Interviewer: The target is a histidine kinase/HSP90-like ATPase domain-containing protein from the Parcubacteria group.

Target sequence: MDHLLADCLRQFDENLSYLLTAVVGEIGNNSFDHNLGNWRDVAGIYFVADLTARKILISDRGQGIFATIKRVRPEIKNDIEAIRIAFTERISGRAPEQRGNGLKFVKKIFEQQGWQLNFGSGQAVCHIESELTSFANQKKEIRGIIALIKF

Starting minibinder: MNIIPPFFFDEDGKRYVATFGGIKKVPKGEPPSDYFSPDPSPDSAEPDDEIIRILEERNDPYSRRILEFLRSI

All structures and binding effects here are computed, not measured.

What does Pro5Arg/Pro6Ala/Tyr62Phe/Arg65Glu do to the binder?

Designer: Predicted affinity increases, and this mutant becomes the parent. The starting design has no reliable placement on the target. Now binder Ala6 makes a backbone hydrogen bond with target Phe47, which Arg5 only grazes. On the binder's second helix, Phe62 lies against target residues 44–46 and 59–61, and Glu65 forms a salt bridge with target Arg61, which the old arginine might repel. No single mutation can take the credit.

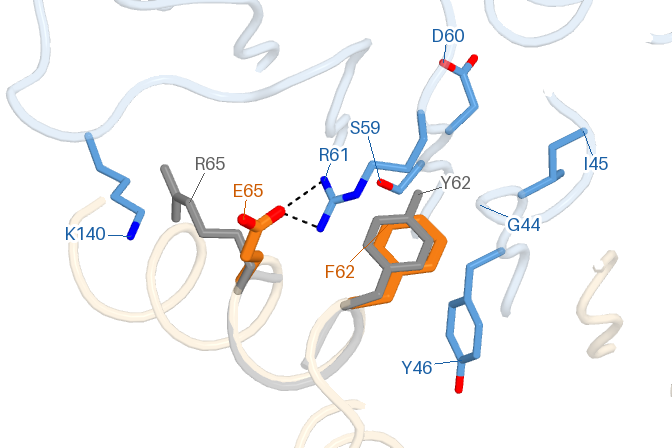
Tyr62Phe/Arg65Glu near target Tyr46, Ser59 and Arg61, with old side chains gray, new ones orange and target residues blue. In every panel, a dashed line is a polar contact in that particular model; the text counts only contacts that most of the models share.

Interviewer: What about Phe7Tyr, in the binder's strand?

Designer: Predicted affinity is about the same, so the parent stays. The ring moves from target Tyr46 to Phe47 and gains a backbone hydrogen bond there, apparently an even trade.

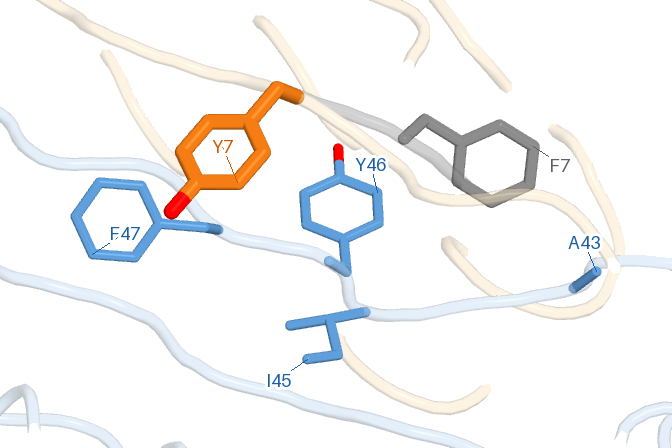
Phe7Tyr beside target Tyr46 and Phe47.

Interviewer: And Phe8Trp/Glu65Gln?

Designer: Predicted affinity decreases. In the parent, Phe8 rests against target Trp39 and Ile45, and Glu65 pairs with target Arg61. The mutant cannot be placed reliably, so added bulk and lost charge are only possible causes.

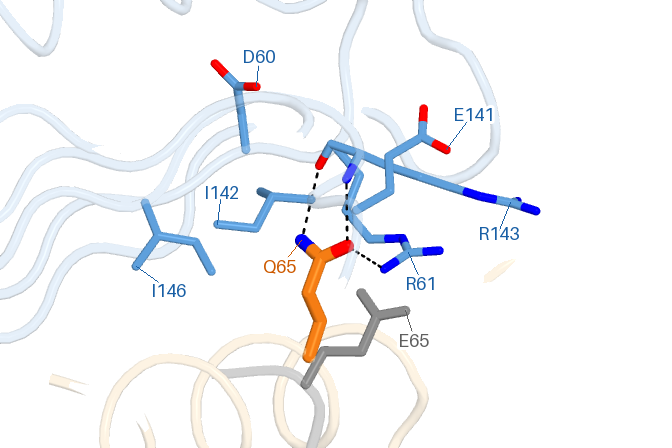
Glu65Gln near target Arg61 and Arg143.

Interviewer: How does Arg5Tyr/Phe8Met/Asp10Gly/Leu55His fare?

Designer: Predicted affinity holds level, and the parent is kept. The binder shifts: Tyr5 meets target Leu4 and Phe47, Met8 moves to target Val42 and Tyr46, and Gly10 loses the aspartate's contact with target Ala43. On the first helix, His55 hydrogen-bonds to target Tyr46 but leaves Leu57. Gains and losses may cancel.

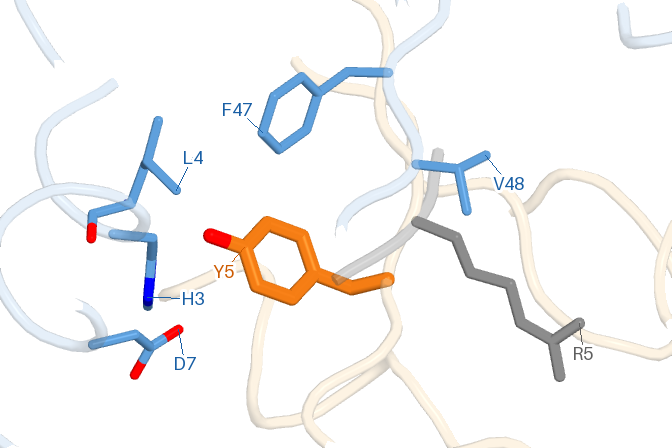
Arg5Tyr near target His3, Leu4 and Phe47.

Interviewer: What happens with Asn2Arg/Glu50Phe?

Designer: Predicted affinity increases greatly, and both mutations are carried forward. Binder residue 2 exchanges hydrogen bonds to target Gln11, Leu51 and Thr52 for a salt bridge with target Asp50. On the first helix, a glutamate that skirts that same aspartate becomes a phenylalanine against target Val48. Better charge matching and more hydrophobic contact are plausible reasons.

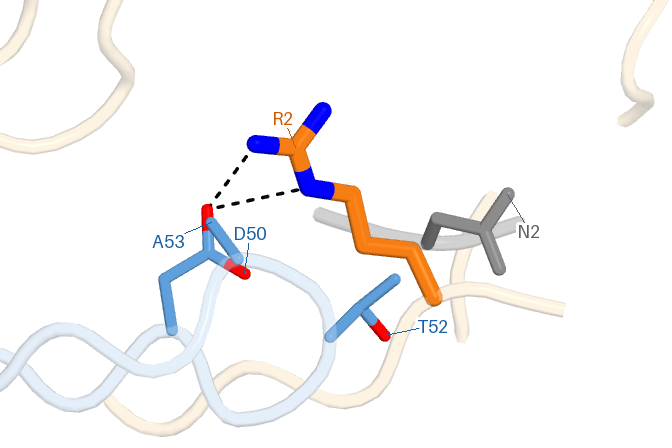
Asn2Arg near target Asp50 and Thr52, with the old binder overlaid on the new pose.

Interviewer: And Glu11Ala/Phe36Glu/Leu55Phe/Ser72Gln?

Designer: There is a large decrease in predicted affinity. Ala11, in a binder loop, loses the glutamate's salt bridges to target Arg61 and Arg143. Binder Phe55 reaches target Val48 while Phe50 loses it, and binder positions 36 and 72 make little or no contact either way. The lost salt bridges are a likely cause, though not an isolated one.

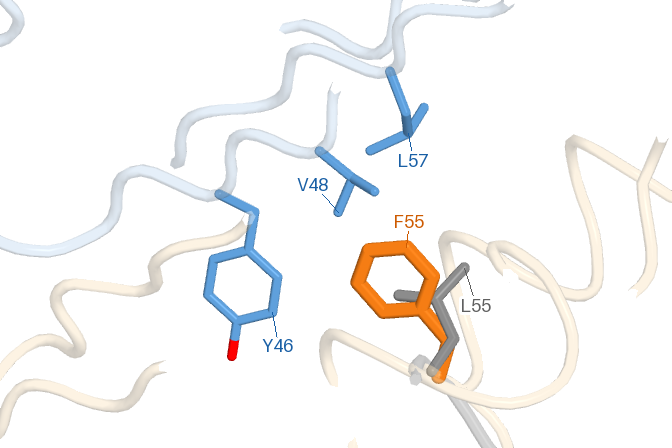
Leu55Phe beside target Tyr46, Val48 and Leu57.

Interviewer: What does Pro32Ile do?

Designer: It increases predicted affinity and joins the parent. The loop proline has no lasting target contact, the isoleucine merely brushes target Leu36, and binder Arg15 loses a salt bridge to target Asp41. These contacts don't explain the gain.

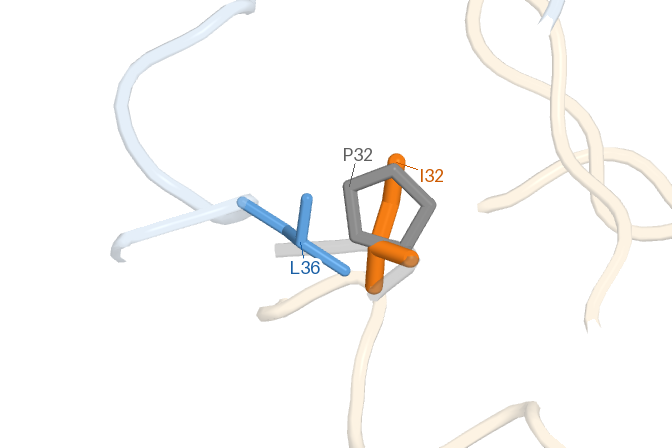
Pro32Ile near target Leu36.

Interviewer: How about Glu11Lys/Glu68Val?

Designer: Predicted affinity decreases sharply. Binder residue 11 again loses both target arginines, Val68 retains little of the glutamate's contact with target Lys140, and the binder shifts. Together with the alanine mutant, this suggests that the basic patch favors a negative charge at binder position 11.

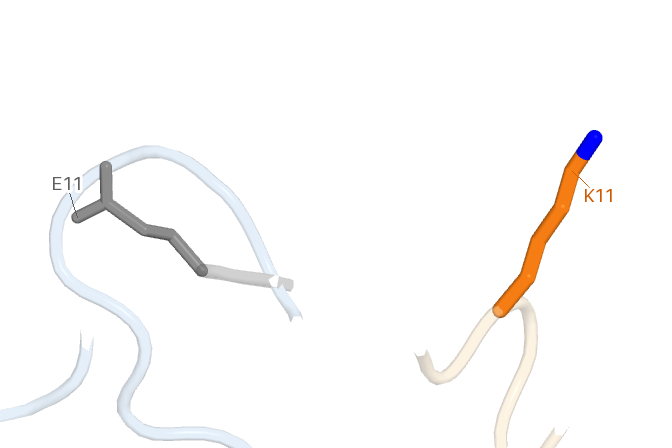
Glu11Lys, with the old binder overlaid on the new pose.

Interviewer: And Ala6His?

Designer: This brings a large decrease in predicted affinity. The strand alanine sits against target Val48, whereas the histidine hydrogen-bonds to the backbone of target Ala43 in a displaced pose, with binder Arg2 and Ile3 losing contacts. The original site probably lacks room for a ring.

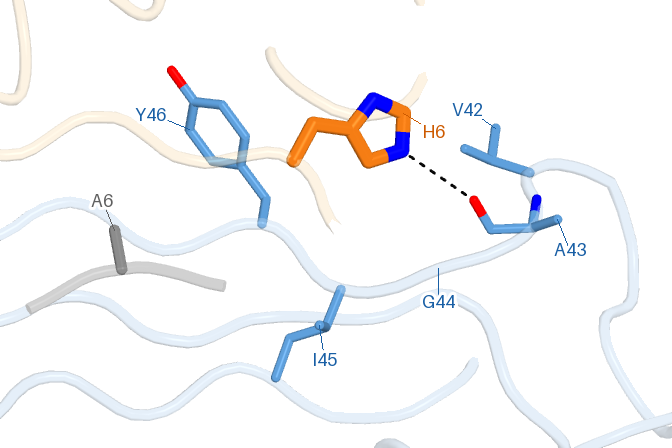
Ala6His near target Ala43 and Gly44, with the old binder overlaid on the new pose.

Interviewer: What comes of Met1Leu/Ile3Leu/Arg5Met/Glu65Lys?

Designer: Predicted affinity decreases. In this parent, Ile3 touches target Asp7 and Arg5 forms a salt bridge with it; both replacements lose that aspartate but keep their backbone bonds. Binder Lys65 gives up the salt bridge to target Arg61, while residue 1 stays peripheral. Either lost charge pair could matter.

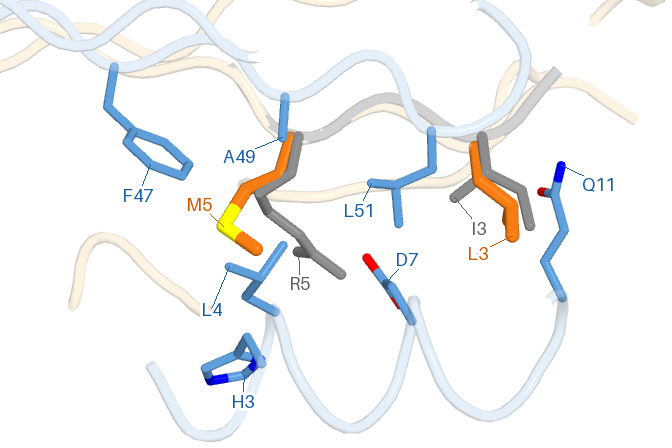
Ile3Leu/Arg5Met near target Asp7, Gln11 and Phe47.

Interviewer: What about Ile4Phe?

Designer: It decreases predicted affinity. Both side chains lie against target Asp50, but binder Phe50 loses target Val48. The larger strand residue may crowd the binder's own helix.

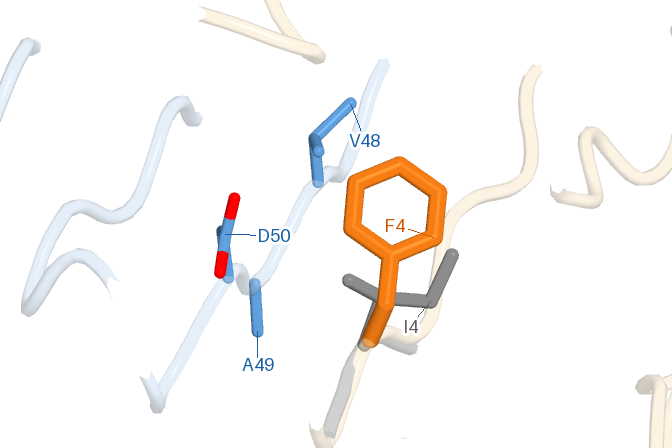
Ile4Phe near target Val48 and Asp50.

Interviewer: And Asp39Tyr?

Designer: Predicted affinity is essentially unchanged, so Asp39 stays. Neither residue in this binder loop holds a contact with the target.

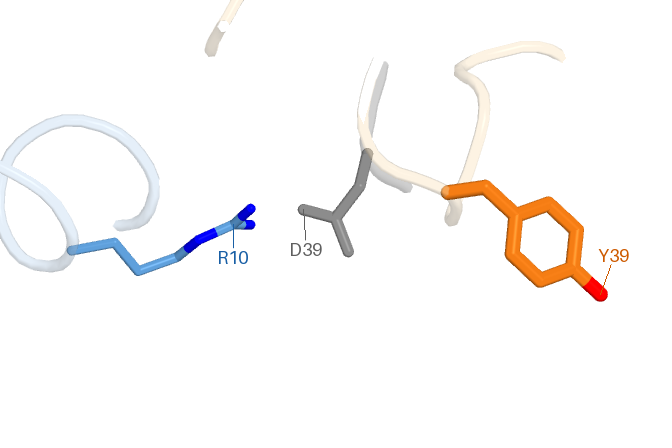
Asp39Tyr with target Arg10.

Interviewer: How does Glu68Tyr fare?

Designer: It leaves predicted affinity about level and is not adopted. Either side chain rests against target Lys140, suggesting that this helix position does not need a negative charge.

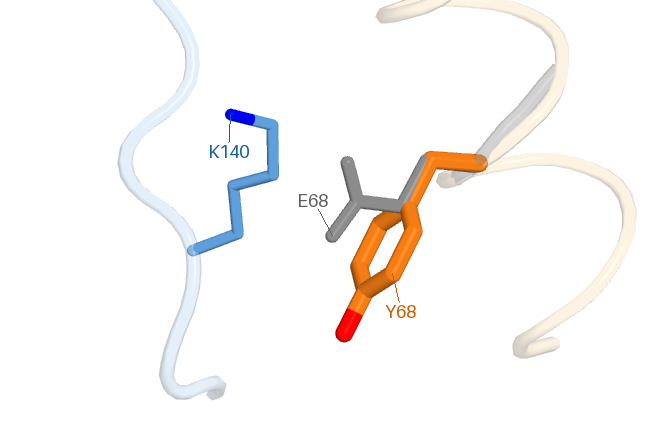
Glu68Tyr beside target Lys140.

Interviewer: What happens with Arg2Asn/Arg5Pro/Asn59Asp/Glu65Arg?

Designer: Predicted affinity decreases greatly. Binder positions 2, 5 and 65 lose their salt bridges to target Asp50, Asp7 and Arg61, respectively, while position 59 remains out of contact. Proline has no amide hydrogen for strand pairing, which may help explain why backbone bonds to target Ala49 and Leu51 also disappear.

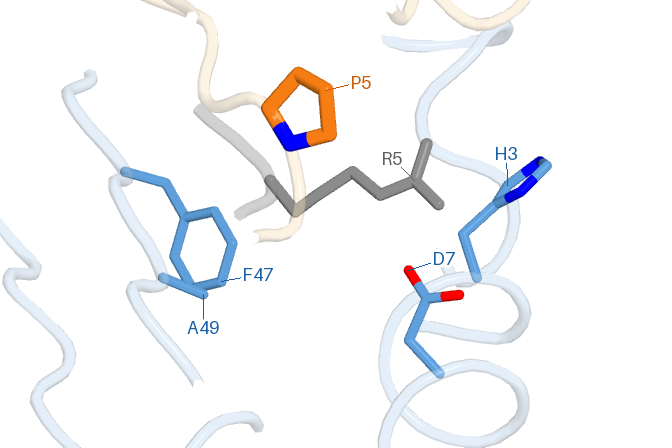
Arg5Pro near target Asp7 and Ala49.

Interviewer: And Asp10Pro/Glu65Asp/Ile66Met/Leu70Phe?

Designer: The result is a steep decrease in predicted affinity. Binder Pro10 loses the backbone bond to target Gly44. The shorter Asp65 still pairs with target Arg61 but misses the backbone of Arg143, and binder Glu11 and Asp49 each lose a salt bridge. Met66 and Phe70 keep their predecessors' partners, so suspicion falls on the first two mutations, without proof.

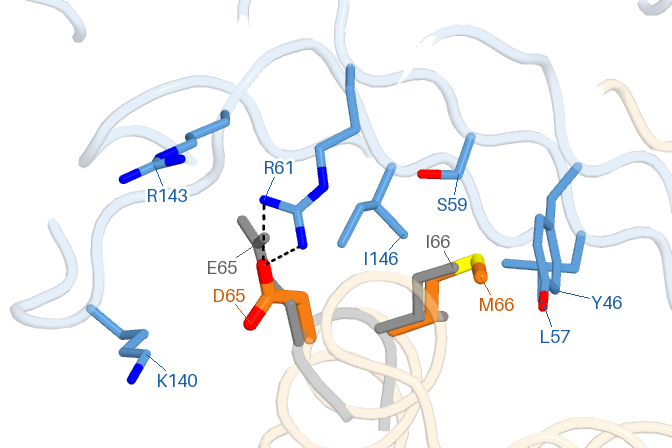
Glu65Asp/Ile66Met near target Tyr46, Arg61 and Arg143.

Interviewer: What does Phe50Glu do?

Designer: Predicted affinity decreases. The ring's contact with target Val48 gives way to a carboxylate close to target Asp50. This reversal isolates binder Phe50 as a contributor, probably because a hydrophobic group suits the spot better than a second acid.

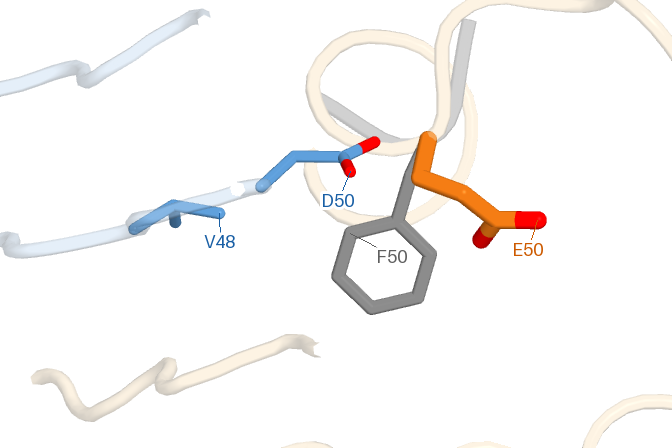
Phe50Glu near target Val48 and Asp50.

Interviewer: How about Phe62Glu?

Designer: That strongly decreases predicted affinity. The phenylalanine spans target residues 44–46 and 59–61, but the glutamate only hydrogen-bonds to target Ser59 and leans on Arg61, and the binder shifts. A polar bond apparently cannot replace the ring's broad packing, even beside an arginine.

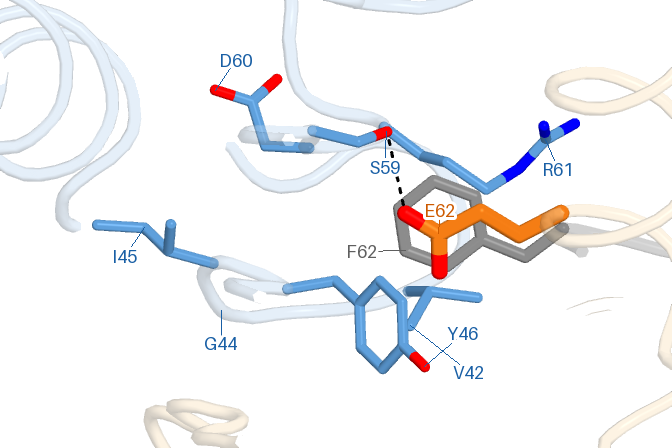
Phe62Glu near target Tyr46, Ser59 and Arg61.

Interviewer: And Arg5Trp?

Designer: Predicted affinity decreases. Tryptophan keeps the backbone bond to target Ala49 and contacts target His3 and Phe47, but loses the salt bridge to Asp7, which seems worth more. Tyrosine is tolerated here in an earlier mutant, but alongside other mutations and in a parent lacking that bridge.

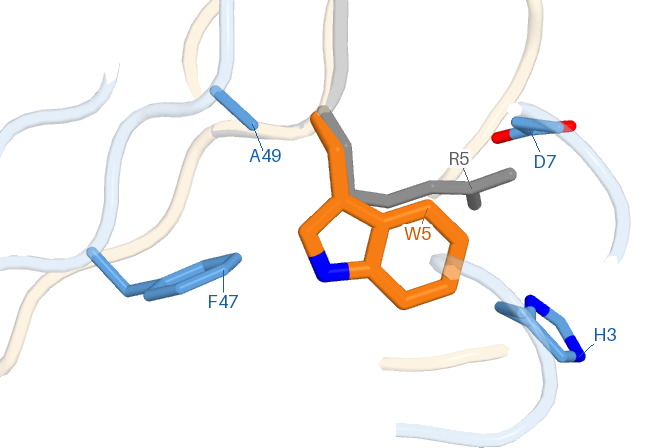
Arg5Trp near target His3, Asp7 and Phe47.

Interviewer: Which design is best overall?

Designer: The parent carrying Asn2Arg/Pro5Arg/Pro6Ala/Pro32Ile/Glu50Phe/Tyr62Phe/Arg65Glu. Its predicted affinity is far above the starting design's, and its interface is modelled with confidence.

Final sequence: MRIIRAFFFDEDGKRYVATFGGIKKVPKGEPISDYFSPDPSPDSAEPDDFIIRILEERNDPFSREILEFLRSI

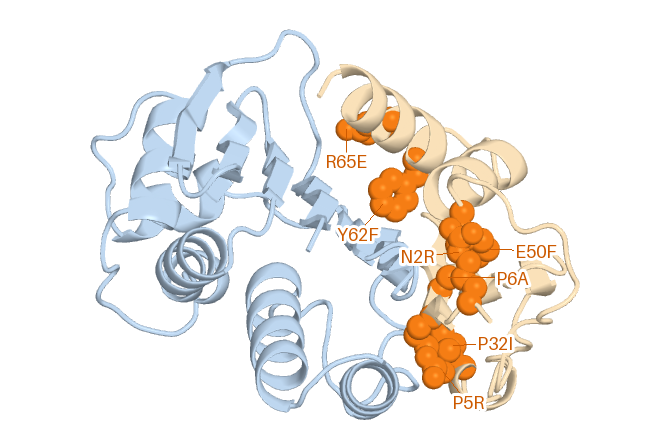
The final complex, with the target pale blue, the binder pale orange and side chains that differ from the start as orange spheres.

Interviewer: What does this target want from a binder?

Designer: The predictions favor a binder strand, residues 3 to 10, whose backbone pairs along target Gly44 to Leu51. It does best with a small residue at 6 and isoleucine rather than phenylalanine at 4.

They also favor hydrophobic helix faces, with binder Phe62 beside target Tyr46 and Phe50 on target Val48, both supported by single mutations. Binder Ile51, Leu55, Ile66, Phe69 and Leu70 extend that surface, though their individual worth is untested. Ile32 helps for unclear reasons.

Around this core, the favored charges complement the target's: binder arginines at 2 and 5 for target Asp50 and Asp7, and glutamates at 11 and 65 for the target's Arg61 and Arg143 patch. Of these, only position 5 is tested alone. The predictions argue against prolines in the pairing strand, extra bulk at 4 or 6, acids at 50 or 62, and neutral or positive replacements at 11 and 65.